# Shaping an antibody interface on S-adenosylmethionine decarboxylase proenzyme

A lysine near the end of a helix stood at the centre of this site, offering a charged tip for salt bridges and a hydrocarbon stem for packing. It belonged to the target, S-adenosylmethionine decarboxylase proenzyme from Thermoprotei, and the binder was an antibody Fv.

Target sequence: MMGVVSLPRVIGKQVYGSLYECDTTVLGEQKVLEQIVRKAAEEGNMTLLDVKAWKIGDGVSIVAIVLESHITIHTWPEYNFATVDVYSCGSHTDPRKAFLYIVKELKARRYTMNEADRSSEF

Starting design: VH: EVQLVQSGAEVKKPGASVKVSCKASGYDFTSHDIHWVRQAPGQGLEWIGGIFILTGATIYRRKFQGRVTMTADTSTSTVYMELSSLRSEDTAVYYCARDDIFIIDYWGQGTLVTVSS VL: DVQVTQSPSSLSASVGDRVTITCRSSQSLKENQGVDFFSWYLHKPGKAPQLLIYEVSKRASGVPDRFSGSGSGTDFTLTISSLQPEDFATYYCMQLYDGIYTFGQGTKVEIK

Structure prediction before any mutation:
Amino acid sequence: MMGVVSLPRVIGKQVYGSLYECDTTVLGEQKVLEQIVRKAAEEGNMTLLDVKAWKIGDGVSIVAIVLESHITIHTWPEYNFATVDVYSCGSHTDPRKAFLYIVKELKARRYTMNEADRSSEF
Amino acid sequence: EVQLVQSGAEVKKPGASVKVSCKASGYDFTSHDIHWVRQAPGQGLEWIGGIFILTGATIYRRKFQGRVTMTADTSTSTVYMELSSLRSEDTAVYYCARDDIFIIDYWGQGTLVTVSS
Amino acid sequence: DVQVTQSPSSLSASVGDRVTITCRSSQSLKENQGVDFFSWYLHKPGKAPQLLIYEVSKRASGVPDRFSGSGSGTDFTLTISSLQPEDFATYYCMQLYDGIYTFGQGTKVEIK
């Protein structure tokens, strides 16, 4: 196969959604949610670089920077509700698994899960 | 290698309690939850409940609510299941099992609990 | 509580036969968008249960191609396309709904 040239490609795999009827006791706990994000990165085969978390009223906002891009969680304990976004540019990663890990640990009884392919060629 | 090693067989009288241990190794203990499943003689598998290791939160099947307590000791990577007010119908092999995101993928060897008068 | 009814309770078949085991749940999985958490396990006397199929149709690592799963909603099926002597075992389905794991009653498969 000499002479075959492949075009450059940037992979973008995104899984995001809304989590309903979550366990309220977890949604307000910043340290617990930080641990959940760290474990989610591991479950998604991602390399965690940094986590920033902020308590806003009773809710928590978390952004994790992974080598492959990011994971975010934002919680509203007053509504038993959270939003989650997992974005990865690594072909070896599993953002769906990372997302579902968060669904499980927040004990969401209902959730939406959306997948987007944001890959590009140049 | 993922391993779940359980404590040995127990013989108990009705009304007593039993506490079965399950020691995990070969993975990050706090990243996966542990469930307990039993099988009575001649019967099928019956899920008892599970413990979220990271938070210590538990979920039990309604039939066991009030009689079962699950705890975890992260310093020894060990989960315990205690079942109280034992009856002869509680005679069974009790399994601990690891949960990998809604999948029970690894099981302990089982612990026979015999409840007899 | 969710009820999961598995059938048949036992069957006898010859090596090479196609075997089908079904489970029906009293509760549809359609309430959780995206993924049906339904699994199949093999259990031999004196051994711990072994995962065969997860998420309805995905084979666990090391599980031969002759095992396949299908279904949706309330009805799920395990198929063994060509029964082998080592497939003598009791098979269980398991459904996850609302945080609760429910096993079917089991199907004992005996080789003639």
């Amino acid at each position: 196969m000499m002479g075959v040239v492949s075009l450059p490609r940037v992979i973008g795999k995104q899984v995001y959604g809304s989590l309903y009827e979550c366990d309220t006791t977890v949604l307000g706990e910043q340290k617990v949610l930080e641990q959940i994000v760290r474990k989610a990165a591991e479950e998604g085969n991602m390399t965690l670089l940094d986590v920033k978390a902020w308590k806003i009223g009773d809710g928590v906002s978390i952004v994790a920077i992974v080598l492959e891009s990011h994971i975010t969680i934002h919680t509203w304990p007053e509504y038993n509700f959270a939003t989650v976004d997992v974005y990865s540019c690594g072909s070896h990663t599993d953002p769906r698994k990372a997302f579902l890990y968060i669904v499980k640990e927040l004990k969401a009884r209902r959730y939406t899960m959306n997948e987007a392919d944001r890959s590009s060629e140049f | 290698e993922v391993q779940l090693v359980q404590s040995g067989a127990e013989v108990k009288k009705p009304g007593a309690s039993v506490k079965v241990s399950c020691k995990a190794s070969g993975y990050d203990f706090t990243s996966h939850d542990i469930h307990w499943v039993r099988q009575a003689p001649g019967q099928g598998l019956e899920w008892i409940g599970g413990i979220f290791i990271l938070t210590g939160a538990t979920i039990y099947r309604r039939k066991f609510q009030g009689r079962v307590t699950m705890t975890a000791d992260t310093s020894t990577s060990t989960v315990y299941m205690e079942l109280s007010s034992l009856r002869s119908e509680d005679t069974a092999v009790y399994y601990c099992a690891r949960d990998d995101i809604f999948i029970i993928d690894y099981w302990g060897q089982g612990t026979l609990v015999t409840v007899s008068s | 509580d969710v009820q999961v009814t598995q059938s048949p309770s036992s069957l006898s078949a010859s090596v090479g036969d196609r075997v089908t085991i079904t489970c029906r749940s009293s509760q549809s999985l359609k309430e959780n968008q995206g993924v049906d958490f339904f699994s199949w396990y093999l259990h031999k006397p004196g051994k711990a249960p072994q995962l065969l199929i997860y998420e309805v149709s995905k084979r666990a690592s090391g599980v031969p191609d002759r095992f396949s799963g299908s279904g949706s909603g309330t009805d799920f099926t395990l198929t063994i396309s060509s029964l082998q002597p080592e497939d003598f075992a009791t098979y269980y389905c398991m459904q996850l709904y609302d945080g609760i794991y429910t096993f079917g009653q089991g199907t004992k498969v005996e080789i003639k």

All structures and outcomes here were predicted by computation, and none was measured. Antibody residues carry H: or L: for the heavy or light chain, target residues have no prefix, and numbering is sequential along each chain.

## Design 1: H:S31Y + H:L54I + L:V35Q

H:S31Y + H:L54I + L:V35Q came out far behind the starting design in the prediction. H:Leu54 had rested against the helical Gln35 and Ile36, while H:Ser31 and L:Val35 only grazed the target. The variant could not be placed reliably, so its contacts offered no explanation.

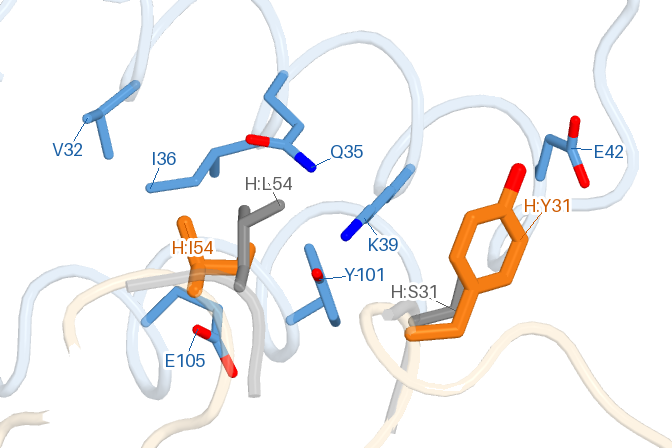
H:L54I and H:S31Y near Gln35, Ile36 and Lys39, with old side chains gray, new ones orange and target residues blue. Here and below, any dashes link polar atoms that lie close in one sampled model; the description keeps to bonds found in a majority of the models.

## Design 2: H:D33L

H:D33L was predicted to weaken binding greatly. In CDR-H1, H:Asp33 had lain against the central lysine, Lys104, and formed a salt bridge with it. No dependable pose emerged with leucine. Losing that charge pair probably cost more than was gained by removing an acid near Glu105.

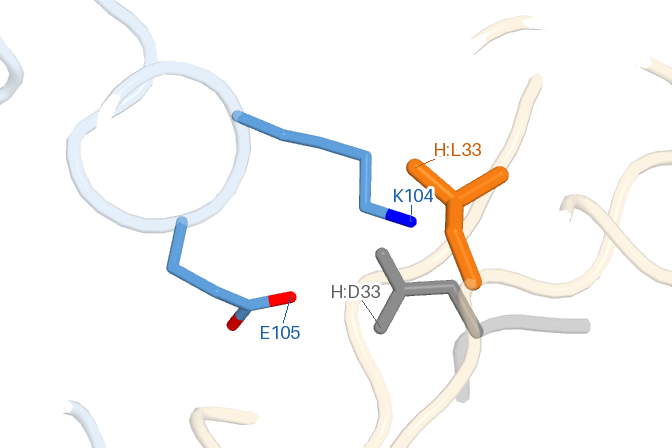
H:D33L beside Lys104 and Glu105.

## Design 3: H:L54I

The predicted effect of H:L54I alone was negative. Isoleucine branches closer to the backbone than leucine, which may have spoiled the fit of CDR-H2 against Gln35 and Ile36, although the new pose was too uncertain to show this.

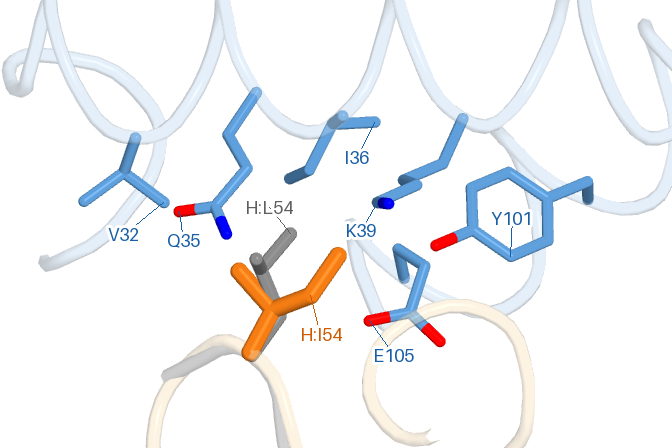
H:L54I with Val32, Gln35 and Ile36.

## Design 4: H:D33Y + H:D99N

H:D33Y + H:D99N was far inferior by the score. These aspartates, in CDR-H1 and CDR-H3, had both formed salt bridges with Lys104. Neutral replacements presumably left its charge poorly compensated, but there was no trustworthy model to confirm it.

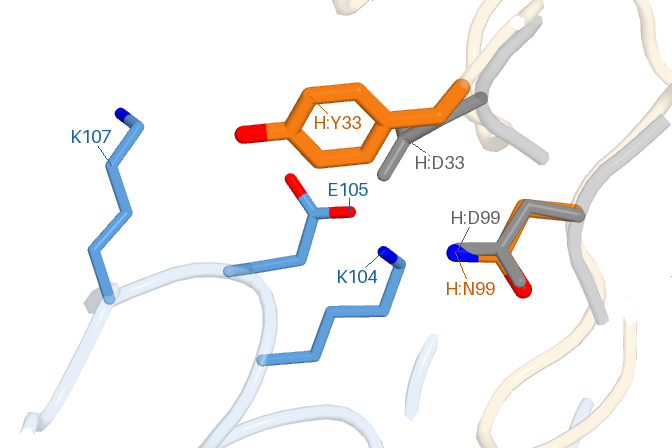
H:D33Y + H:D99N, laid onto the earlier design's pose, near Lys104, Glu105 and Lys107.

## Design 5: H:F102L + L:Q33L

H:F102L + L:Q33L was predicted to be severely damaging. The ring of H:Phe102 in CDR-H3 had leaned on Lys104, and L:Gln33 in CDR-L1 on Thr112. Losing either the broad ring or the polar amide could have mattered, and the uncertain pose did not distinguish them. The starting design remained the best design so far.

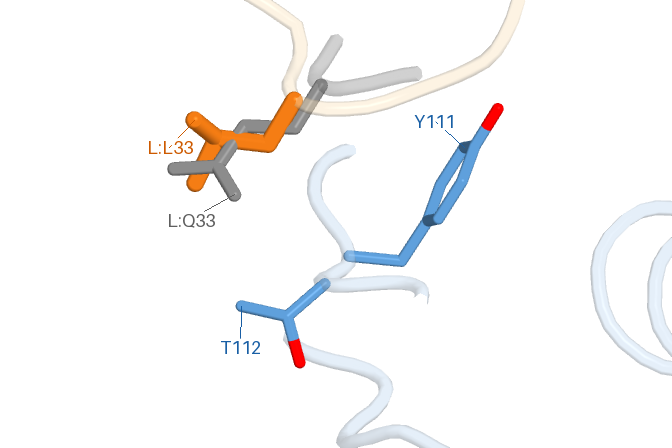
L:Q33L next to Tyr111 and Thr112.

## Design 6: L:N32L + L:G34P

L:N32L + L:G34P came out far ahead in the prediction, and both changes were carried forward. The original CDR-L1 residues had only brushed the strand running from Arg109 to Met113. Now L:Leu32 made a backbone-to-backbone hydrogen bond with Tyr111, and L:Pro34 packed against Tyr111 and Met113. L:Gln33 also reached Tyr111 and H:Phe102 reached Val103, while H:Asp99 lost its packing against Lys104.

Proline restricts a backbone that glycine leaves flexible, so the pair may have held the loop in a shape suited to the strand. Neither change was tested alone.

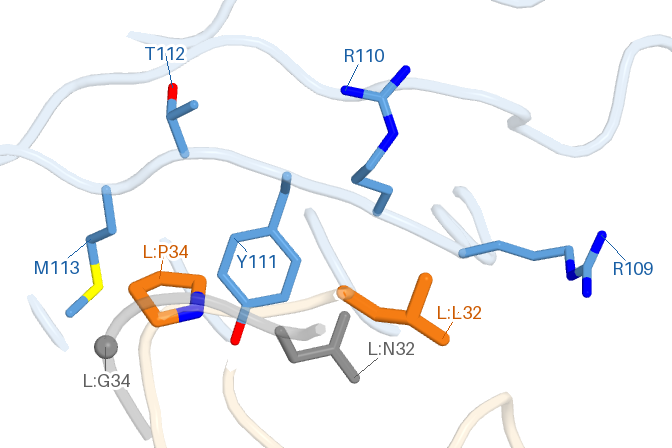
L:N32L + L:G34P alongside target residues Arg109 to Met113.

## Design 7: H:S31E

H:S31E was predicted to weaken binding relative to design 6. There, H:Ser31 in CDR-H1 had hydrogen-bonded to Lys39. Glutamate instead lay against Lys39 and Glu42, bringing its charge close to Glu42 and Glu43. The lost bond and the repulsion likely outweighed the added packing.

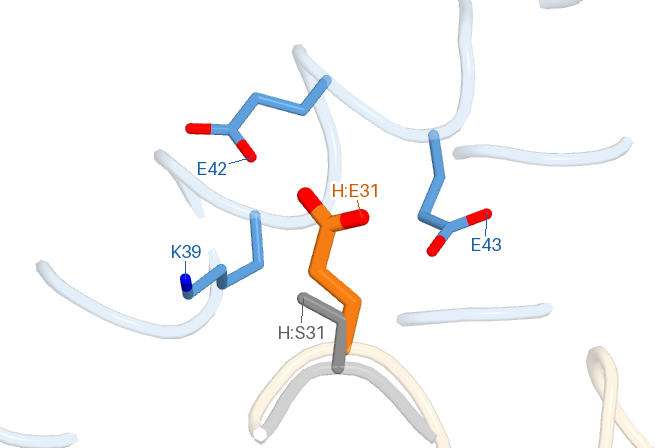
H:S31E among Lys39, Glu42 and Glu43.

## Design 8: H:S31R + H:F52R

H:S31R + H:F52R came out behind design 6 in the prediction. H:Arg31 packed against Glu42 and paired with Glu43, but Lys39 lost both the serine hydrogen bond and its salt bridge with H:Asp28. In CDR-H2, H:Phe52 had covered Lys104 and Lys107. Arginine bonded to the Lys104 backbone and paired with Glu105, yet lay against the positive Lys107. The new salt bridges apparently did not repay these costs.

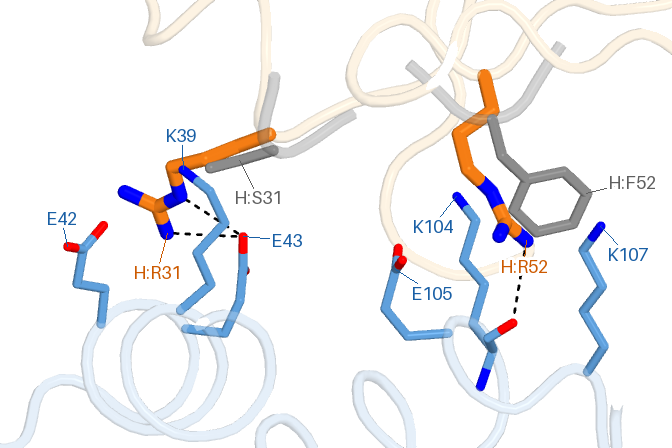
H:S31R + H:F52R with Lys39, Glu43, Glu105 and Lys107.

## Design 9: H:S31I + H:I101H

For H:S31I + H:I101H, the predicted effect was strongly negative. H:Ile31 exchanged the serine hydrogen bond for packing against Lys39, Glu42 and Glu43. In CDR-H3, H:Ile101 had touched Glu43, Lys97, Leu100 and Tyr101, whereas histidine kept only Lys97 and Leu100. Packing against Val103 and Met113 was lost elsewhere. A polar ring may have suited this largely hydrophobic patch poorly, though its effect was not isolated.

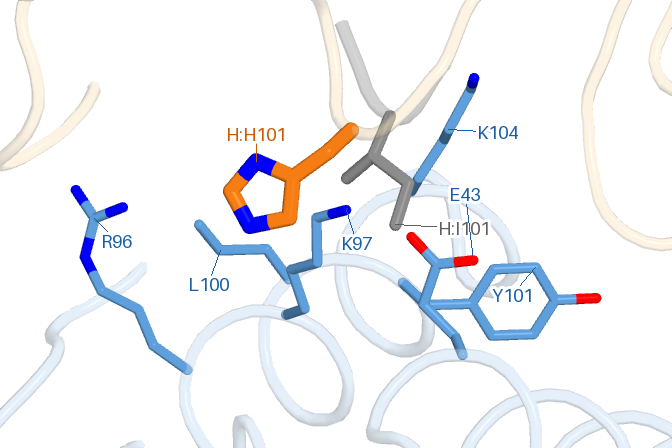
H:I101H near Glu43, Lys97, Leu100 and Tyr101.

## Design 10: L:D98P

L:D98P was predicted to be tolerated, about level with design 6, and was not retained. In CDR-L3, proline replaced a salt bridge to Arg109 with packing against the same residue, and L:Leu32 gained contact with Arg110. The exchange appeared roughly even.

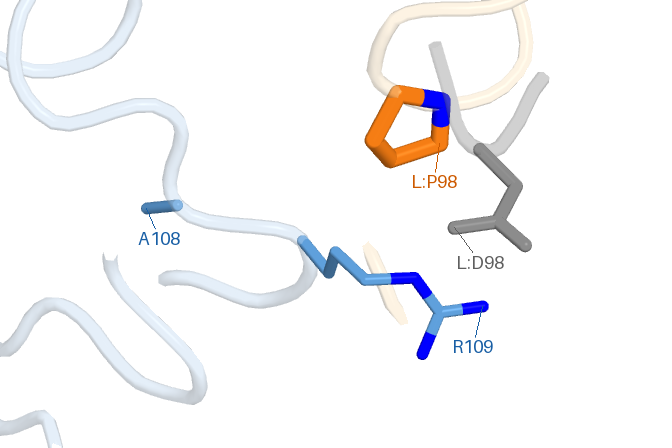
L:D98P beside Ala108 and Arg109.

## Design 11: L:G99Y

L:G99Y was predicted to strengthen binding and joined the best design so far. Glycine at this CDR-L3 position had made no lasting contact. Tyrosine packed against Lys104, Lys107 and Ala108 and hydrogen-bonded to the backbones of Val103 and Ala108. It probably helped by filling vacant space where the target's helix gave way to a loop.

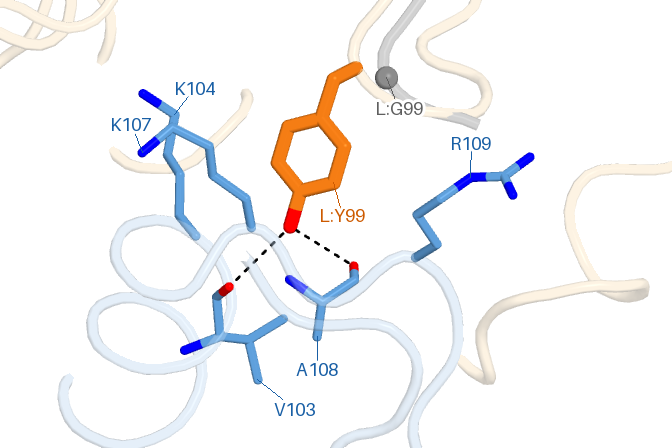
L:G99Y with Val103, Lys104, Lys107 and Ala108.

## Design 12: H:T55M

The predicted effect of H:T55M was about neutral, so design 11 was kept. H:Thr55 in CDR-H2 had skimmed Val32 and Lys107, and the longer methionine settled against Val32. H:Asp33 gained packing against Lys104 and H:Leu54 against Glu105, while L:Tyr99 lost its packing against Lys104. This extra contact brought no evident benefit.

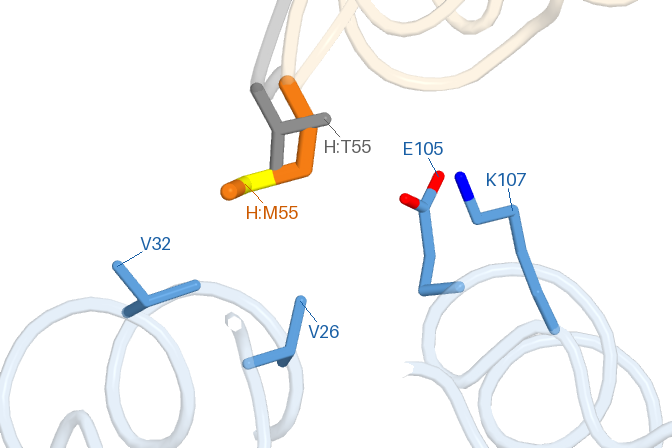
H:T55M near Val32, Glu105 and Lys107.

## Design 13: H:F52D + H:I101V + L:Y101P

H:F52D + H:I101V + L:Y101P was superior to design 11 by the score and became the best design so far. H:Asp52 gave up aromatic packing for a salt bridge with Lys107, despite the nearby Glu105. The smaller H:Val101 released Glu43 but kept Lys97, Leu100 and Tyr101. In CDR-L3, L:Tyr101 had scarcely reached Lys104, and proline made no consistent contact.

Elsewhere, H:His32 gained a hydrogen bond to Glu43, H:Asp33 paired with Lys107, and H:Leu54 traded packing against Lys39 for Glu105. The H:Ser31 bond to Lys39 and the H:Asp99 salt bridge with Lys104 disappeared. Better charge matching around Lys107 was a plausible cause of the gain, but no single change could be credited.

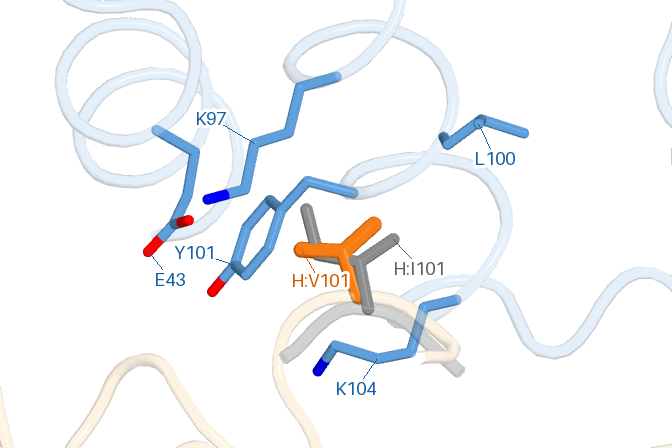
H:I101V with Lys97, Leu100 and Tyr101.

## Design 14: L:Y99H

L:Y99H came out about level with design 13 in the prediction and was not adopted. Histidine still packed against Lys104 and Lys107 but lost the Ala108 contact and the hydrogen bonds to the target backbone. This suggested that a ring against the lysines mattered more than those bonds.

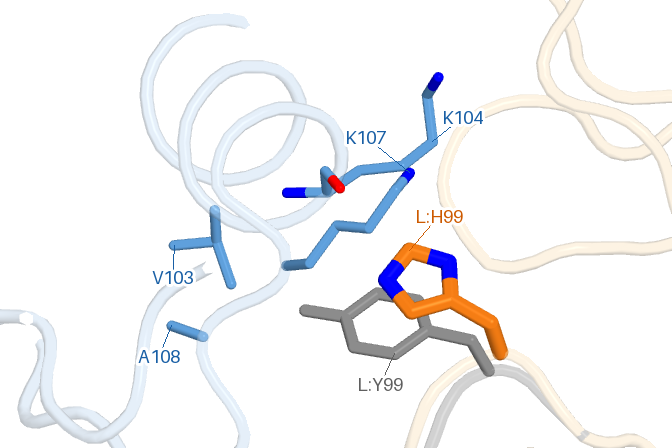
L:Y99H beside Val103, Lys104, Lys107 and Ala108.

## What the target asked of a binder

Design 13 was the best overall, far ahead of the start in the prediction and with a confidently modelled interface. It carried H:F52D + H:I101V + L:N32L + L:G34P + L:G99Y + L:Y101P.

Final sequence: VH: EVQLVQSGAEVKKPGASVKVSCKASGYDFTSHDIHWVRQAPGQGLEWIGGIDILTGATIYRRKFQGRVTMTADTSTSTVYMELSSLRSEDTAVYYCARDDVFIIDYWGQGTLVTVSS VL: DVQVTQSPSSLSASVGDRVTITCRSSQSLKELQPVDFFSWYLHKPGKAPQLLIYEVSKRASGVPDRFSGSGSGTDFTLTISSLQPEDFATYYCMQLYDYIPTFGQGTKVEIK

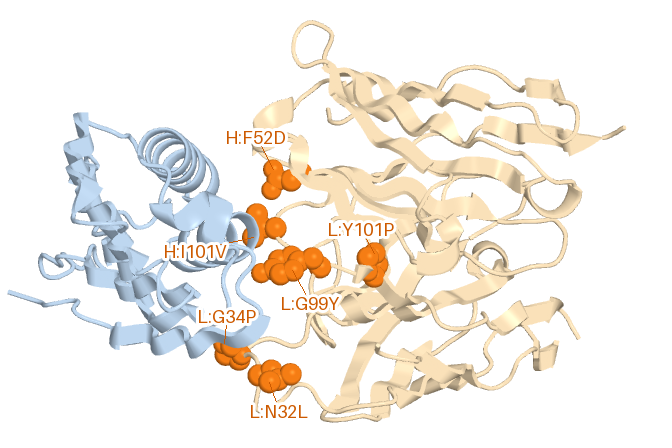
The final complex, with the target pale blue, the binder pale orange and side chains that differ from the start as orange spheres.

The predictions favored surrounding Lys104 and Lys107 with acids and rings: H:Asp33 and H:Asp52 for charge pairing, H:Phe102 and a tyrosine or histidine at L:99 for packing. They also favored an aliphatic residue at H:101 against Leu100 and Tyr101, leucine at H:54 against Gln35 and Ile36, and L:Leu32 together with L:Pro34 along the Tyr111 strand. Support for the choices at H:52, H:101 and H:102 came only from combined changes. Salt bridges from H:Asp28 to Lys39, H:Asp100 to Lys97 and L:Glu55 to Arg96 also featured in the model but were never varied directly.

The predictions disfavored removing the charge at H:33, substituting isoleucine at H:54, and every design that enlarged H:Ser31, although only glutamate was tried there alone. H:55 and L:98 each accepted a different side chain without clear gain or loss.